# Shaping a minibinder against a Rap1a immunity protein domain

The target was a Rap1a immunity protein domain-containing protein from Betaproteobacteria.

Target sequence: MKLVNVIVCCFLLFPALSKAETDGNELLEMMQHPKGRDASQPFIDDVWLKWNNGLFCIPEENIQDTTFAAVLEYLETHPEVLFRPRRYVIVQALRAGFPCSKD

Starting binder sequence: NNNPPISEESVETLQRLEAASEILKKSEKKADPKTRRIILEAISLIEKAKASIIKGRPERGRELIAELLRTAERL

Here is the predicted structure of the unmutated complex.
Amino acid sequence: MKLVNVIVCCFLLFPALSKAETDGNELLEMMQHPKGRDASQPFIDDVWLKWNNGLFCIPEENIQDTTFAAVLEYLETHPEVLFRPRRYVIVQALRAGFPCSKD
Amino acid sequence: NNNPPISEESVETLQRLEAASEILKKSEKKADPKTRRIILEAISLIEKAKASIIKGRPERGRELIAELLRTAERL
Repeated sequence: MKLVNVIVCCFLLFPALSKAETDGNELLEMMQHPKGRDASQPFIDDVWLKWNNGLFCIPEENIQDTTFAAVLEYLETHPEVLFRPRRYVIVQALRAGFPCSKD
Repeated sequence: NNNPPISEESVETLQRLEAASEILKKSEKKADPKTRRIILEAISLIEKAKASIIKGRPERGRELIAELLRTAERL
């Protein structure tokens, strides 16, 4: 139990102990590859599975197609975010594409 | 735009809270009853902190994280 305590407190206090994450540049390059959908979709799914109907509101119909398209368009039109962490740019792209109407 | 930009700090905090919750859920399976109750309390605090940050109340989220750290000290 002491090891669990130390690990939890370290995650909460010291973000530098987390593994480095690739950025939006690497994500965009991946998405533009001919098989980019298969390569990138797990990272996109990881975000909306956790945060849909919280940080953004994506209709569930064809959700993988619509999230791929929204993230790709966002990265292609927002070069200023490309140096930010992959997870953050996915969150921002989905928030921009799928705002929640119930604030 | 009804979804204003979320800060990078808030997204990072949400991810750290999720990681802590995953660790606590795994430890719950192995815990004795007293320790399990503390773990469940910590998980509940994590969920409340996440909800506050998602709703744009990061100050409340920080208060809940402070309470979470105090709860984790009992582990």

All structures and outcomes here were computed, with each effect obtained by comparing predicted interfaces rather than by measurement.

## The binder's N-terminal loop and outer helices

In the Ile6Trp + Leu14Met + Ala72Leu + Leu75Trp variant, the binder's predicted hold on the target was far weaker than in the starting design, the initial baseline. Binder Ile6 had made backbone hydrogen bonds to target Tyr88 and Gln92, Leu14 had rested against target Trp51 and Leu55, and Ala72 and Leu75 had met target Asn5. Added bulk may have crowded these sites, but the variant could not be placed reliably.

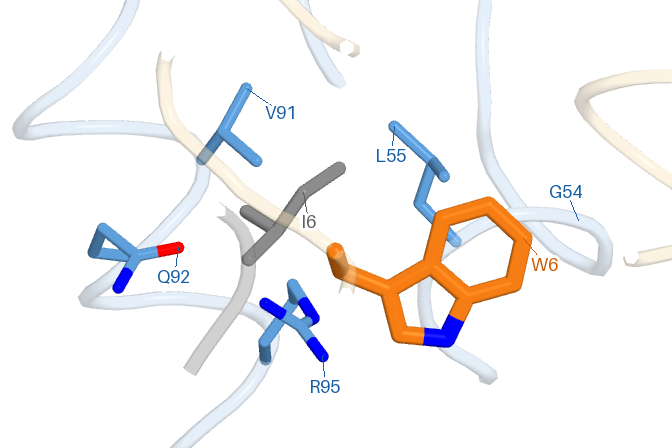
Binder Ile6Trp, with the old side chain gray, the new one orange, and target residues including Leu55, Gln92 and Arg95 blue. Here and below, any dashes link polar atoms that lie close in one sampled model; the text goes by what most predictions agree on, which may be fewer bonds.

The computed effect of Ile6Met + Leu24Phe on binding was a reduction. Binder Ile6 had leaned on target Arg95, and binder Leu24 on target Val8. Both replacements stayed hydrophobic, which suggested that shape mattered, although no dependable pose emerged to show how.

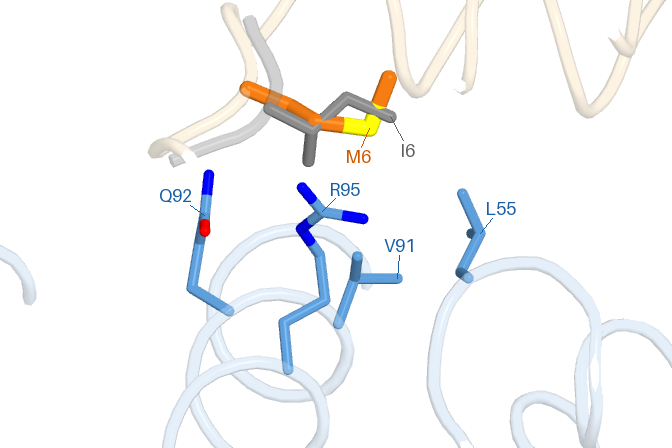
Binder Ile6Met beside target Leu55, Val91, Gln92 and Arg95.

For the binder carrying Arg16Lys + Glu73Lys, the modelled association was about on par with the baseline, which was retained. Binder Lys16 kept arginine's contact with target Pro15 and added Cys10 and Phe11, while position 73 went from grazing target Asn5 to grazing Val4. The extra contacts brought no evident net benefit.

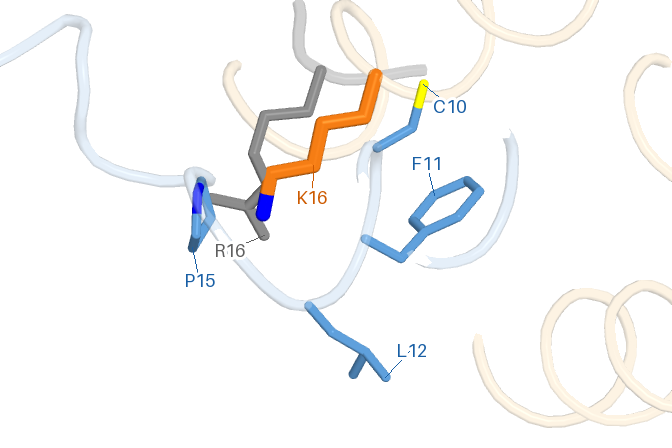
Binder Arg16Lys with target Cys10, Phe11, Leu12 and Pro15.

Predicted binding with Glu8Lys + Glu18Asn worsened sharply. Binder Glu8 had formed a salt bridge with target Arg84, and binder Glu18 had lain against target Lys50. Removing both acids and putting a positive charge near Arg84 plausibly spoiled the electrostatic match, though the new arrangement was uncertain and neither substitution was tested alone.

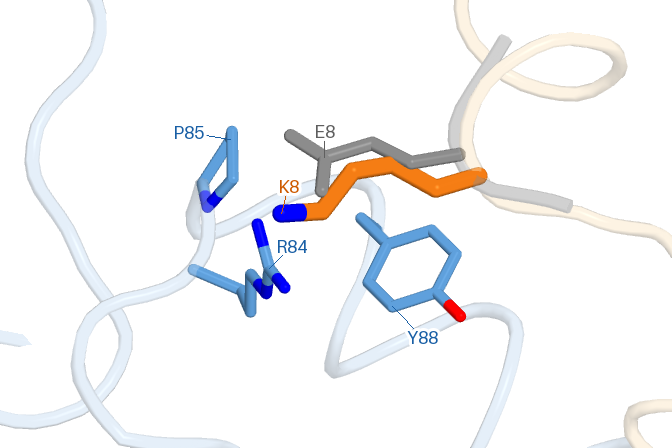
Binder Glu8Lys, laid onto the earlier pose, with target Arg84, Pro85 and Tyr88.

Expected affinity for Val11His was severely compromised. The binder's valine had sat against target Tyr88 and Val91, and the variant found no convincing placement. A larger, more polar ring may have fitted that hydrophobic spot poorly in this pose.

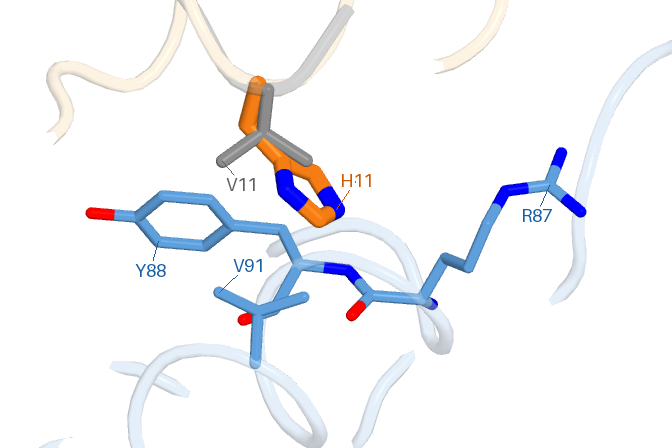
Binder Val11His, laid onto the earlier pose, with target Arg87, Tyr88 and Val91.

In the Leu14Ile + Leu69Met variant, the binder's modelled hold was weaker. Binder Leu14 had touched target Trp51 and Leu55, and Leu69, in helix 3, had touched target Leu12. Even conservative substitutions alter branching and flexibility, but without a trustworthy pose the cause remained open.

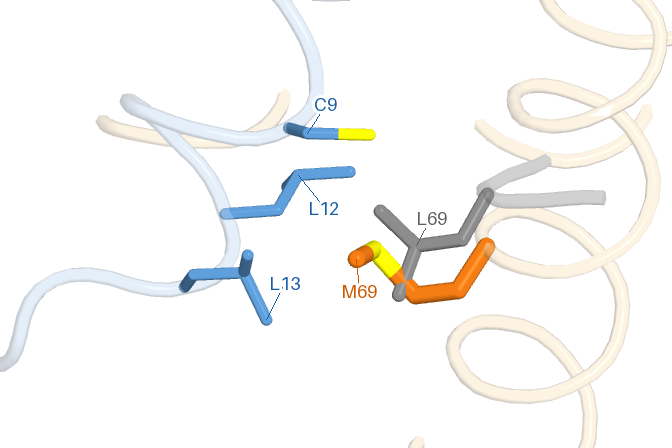
Binder Leu69Met near target Cys9, Leu12 and Leu13.

## Helix 2 and the surface around target Trp51

The predicted effect of Ile23Val + Lys50Tyr on binding was an improvement, and the pair entered the baseline. Binder Val23 kept isoleucine's contacts with target Ile7 and Phe11. In helix 2, binder Lys50 had met only target Trp51, whereas Tyr50 also reached Arg87. An aromatic ring suits both an indole and a guanidinium neighbor, making tyrosine a plausible contributor. However, the substitutions came together and the whole pose shifted, bringing binder Val11 and Gln15 against target Pro85.

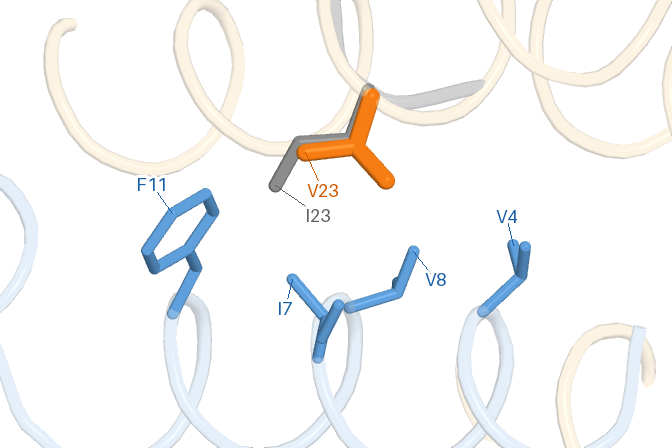
Binder Ile23Val, with the old binder laid onto the new pose, near target Val4, Ile7, Val8 and Phe11.

For the binder carrying Lys30Trp + Tyr50Leu, the computed association was strongly disfavored relative to the new baseline. Binder position 30 made no lasting contact with either side chain. Leu50 lost the tyrosine's contacts with target Trp51 and Arg87, and the pose moved again, suggesting that hydrophobicity alone could not replace the ring.

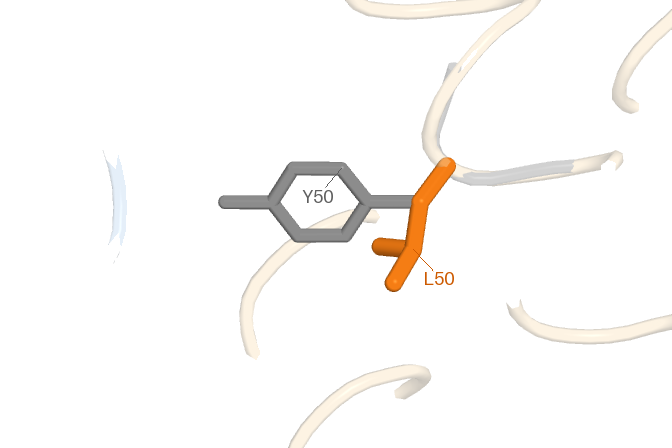
Binder Tyr50Leu, with the old binder laid onto the new pose and no target residue near enough to draw.

Modelled binding with Ile54Ser worsened greatly. Binder Ile54 had nestled among target Leu55, Tyr88, Val91 and Arg95. The variant had no reliable pose, probably because small, polar serine could not fill this largely nonpolar site.

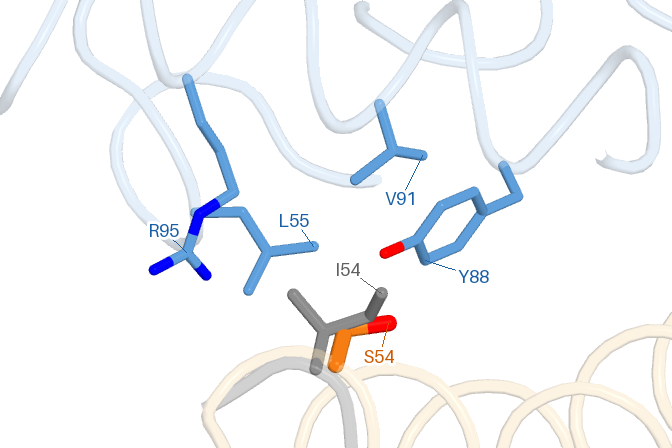
Binder Ile54Ser, laid onto the earlier pose, with target Leu55, Tyr88, Val91 and Arg95.

Predicted affinity for Glu47Asp was greatly improved, and the substitution joined the baseline. Binder Glu47 had simply rested against target Lys50. Asp47 added a salt bridge to that lysine, along with packing and a backbone hydrogen bond to target Trp51. The shorter side chain apparently placed the same charge more precisely. Elsewhere, binder Gln15 and Arg16 gained contacts with target Ala20 and Ser18, respectively.

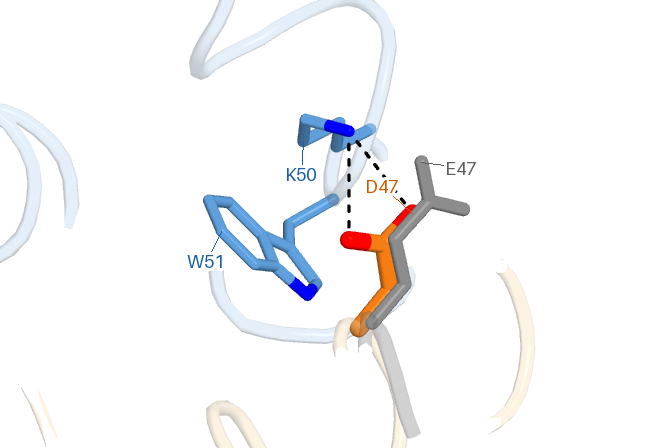
Binder Glu47Asp beside target Lys50 and Trp51.

## The target's Tyr88 face and N-terminal helix

In the Val11Tyr + Leu17Ile + Ala20Met + Tyr50Trp variant, the binder's predicted hold was much weaker. Binder Tyr11 traded target Pro85 for hydrogen bonds to Arg84 and Tyr88, Met20 spread over target Val8, Phe11 and Leu12, and Trp50 added target Tyr88 and Val91. Meanwhile, binder Ile17 lost a faint touch on target Leu12, Leu14 left target Tyr88, and Ile54 left target Val91. The larger residues may have displaced well-seated neighbors.

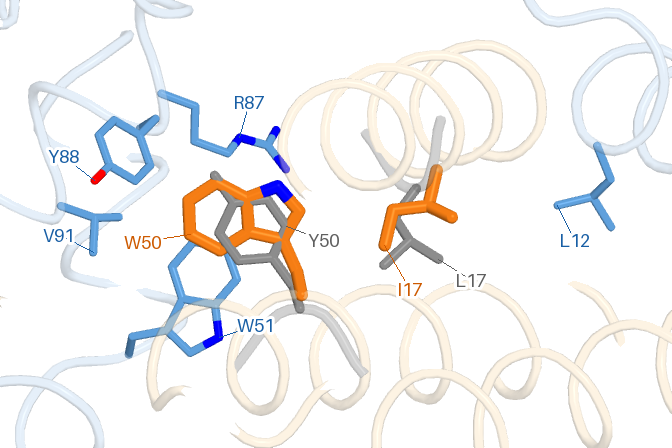
Binder Tyr50Trp + Leu17Ile with target Leu12, Trp51, Arg87, Tyr88 and Val91.

The modelled effect of Asn1Glu + Asn3Asp + Glu8Asp + Leu69Tyr on binding was a reduction. Binder position 1 stayed free, Asp3 turned a hydrogen bond with target Arg95 into a salt bridge, Asp8 kept the bridge to target Arg84, and Tyr69 reached target Cys9 as well as Leu12. These local changes did not explain the decline, though the contacts with target Ser18 and Ala20 disappeared.

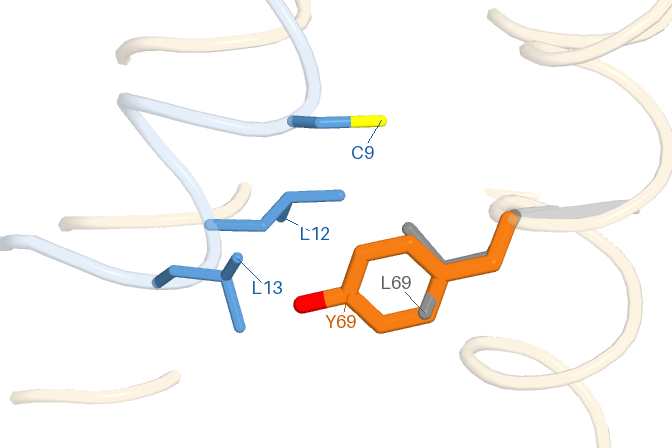
Binder Leu69Tyr near target Cys9, Leu12 and Leu13.

For the binder carrying Ile54Leu, the predicted association was strongly disfavored relative to the baseline. Leucine still met target Leu55, Tyr88 and Val91, but exchanged packing against Arg95 for a backbone hydrogen bond. Binder Gln15 and Arg16 again let go of target Ala20 and Ser18. Together with the serine result, this suggested that the site needed isoleucine's shape as well as its hydrophobicity.

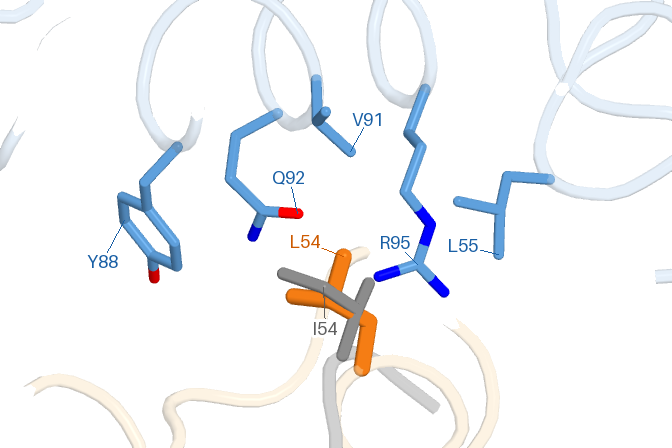
Binder Ile54Leu among target Leu55, Tyr88, Val91, Gln92 and Arg95.

Computed binding with Gln15Met + Ser27Glu + Asp47Glu + Ala51Lys worsened markedly, leaving no credible pose. Binder Gln15 had touched target Ala20 and Pro85, while Ser27 and Ala51 had faced hydrophobic target Val4 and Leu55, awkward partners for new charges. Undoing the favorable aspartate at binder position 47 probably contributed too.

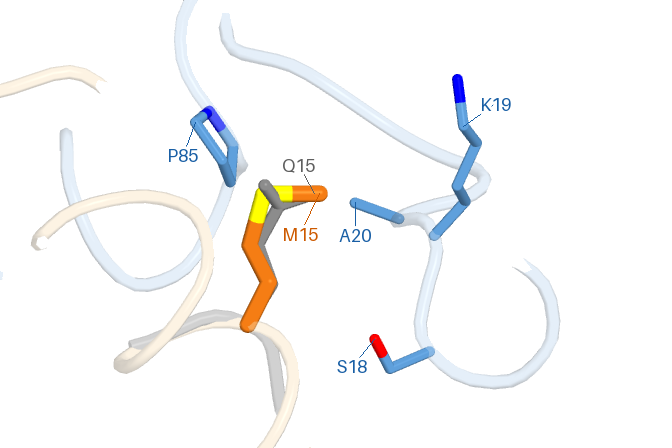
Binder Gln15Met, laid onto the earlier pose, with target Ser18, Lys19, Ala20 and Pro85.

Expected affinity for Ala51Val + Ala72His was badly compromised. Binder Val51 touched target Trp51 as well as Leu55, and His72 met target Val4 in place of alanine's backbone hydrogen bond to Asn5. The pose shifted, pulling binder Arg16 off target Phe11 and Ser18 and bringing binder Glu18 near the like-charged target Glu21. One or both alanine sites may have lacked room.

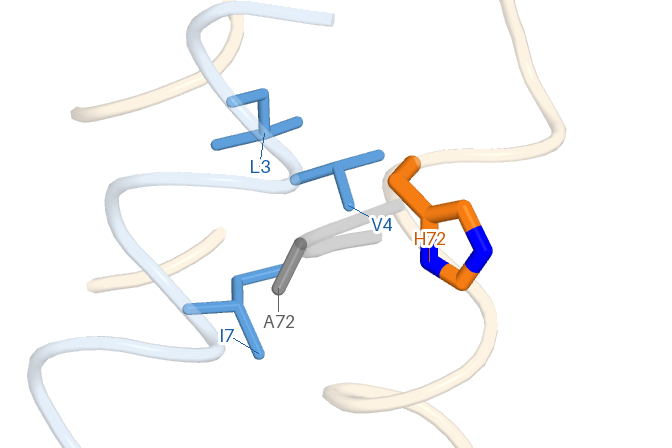
Binder Ala72His, with the old binder laid onto the new pose, near target Leu3, Val4 and Ile7.

## Helix 1 and the target's charged residues

In the Gln15Asp + Lys55Arg variant, the binder's computed hold was far weaker. Binder Asp15 abandoned target Ala20 and Pro85 for a salt bridge with Arg87, and binder Arg55 lost lysine's contact with target Leu55. As the pose moved, binder Ile6 and Leu14 came away from target Tyr88. The new charge pair apparently did not repay the lost packing.

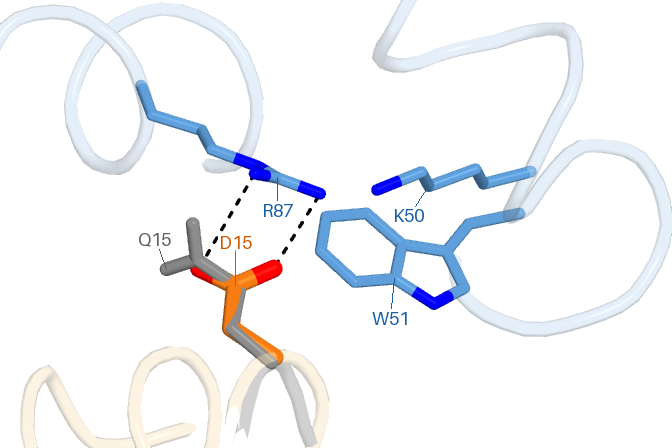
Binder Gln15Asp, with the old binder laid onto the new pose, near target Lys50, Trp51 and Arg87.

The predicted effect of Val11His + Gln15Arg + Ala19Val + Ser21Asp on binding was an improvement, and all four were kept. In a shifted pose, binder His11 left target Pro85 to hydrogen-bond with Arg84 and lie against Tyr88. Binder Arg15 exchanged target Ala20 and Pro85 for a hydrogen bond to Ser18 and contact with Glu21, while Val19 moved from target Phe11 and Ser18 to Cys10. Where binder Ser21 had only brushed target Lys50, Asp21 formed salt bridges with Lys50 and Arg87, despite sitting near target Asp46.

Val11His alone had been strongly disfavored in the starting design. Its changed surroundings may have accommodated it here, or its companions may have offset a cost.

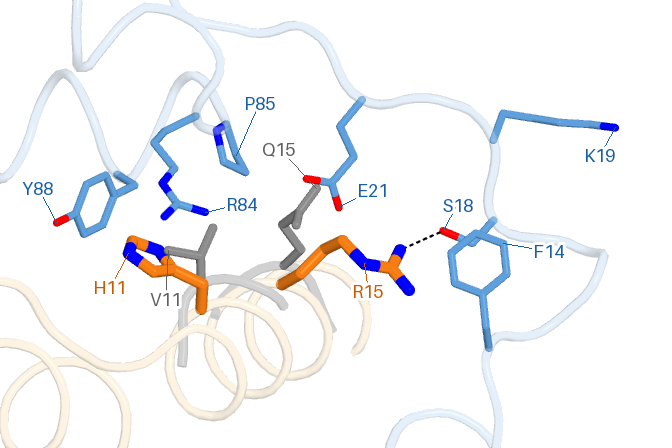
Binder Gln15Arg + Val11His with target residues including Ser18, Glu21, Arg84 and Tyr88.

## The interface as a whole

That variant was the best overall, with a confidently modelled interface and far better predicted binding than the start. It carried Val11His + Gln15Arg + Ala19Val + Ser21Asp + Ile23Val + Glu47Asp + Lys50Tyr.

Final binder sequence: NNNPPISEESHETLRRLEVADEVLKKSEKKADPKTRRIILEAISLIDKAYASIIKGRPERGRELIAELLRTAERL

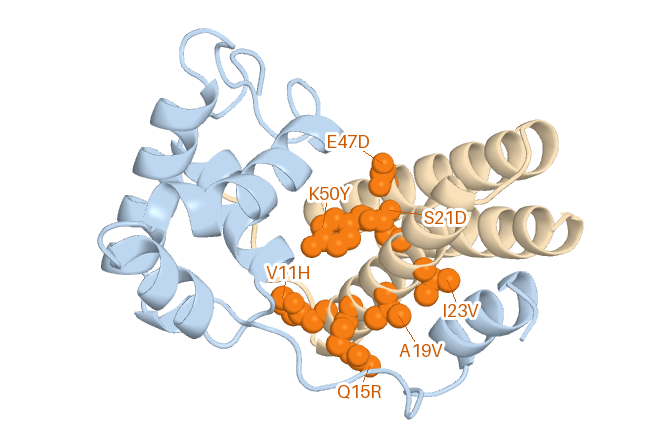
The final complex, with the target pale blue, the binder pale orange and side chains that differ from the start as orange spheres.

The predictions spoke most clearly about binder helix 2, where single substitutions favored aspartate at 47, against target Lys50 and Trp51, and isoleucine at 54, among target Leu55, Tyr88, Val91 and Arg95. Combined substitutions pointed less firmly to tyrosine at binder position 50, against target Trp51 and Arg87, and to small residues at 51 and 72.

Along helix 1, the favored design matched polar groups to the target's charged surface: acids at 8 and 21 for target Arg84, Lys50 and Arg87, and hydrogen-bonding side chains at 11 and 15 for target Arg84 and Ser18. Nonpolar binder residues, including Leu17, Val19, Ala20, Val23, Leu24, Leu68 and Leu69, covered the target's hydrophobic N-terminal helix, though their separate contributions were not established.

The predictions disfavored shrinking or reshaping binder Ile54, along with variants that reversed the charge at 8, lost the ring at 50, enlarged several interface residues at once, or gained a salt bridge at the expense of existing packing.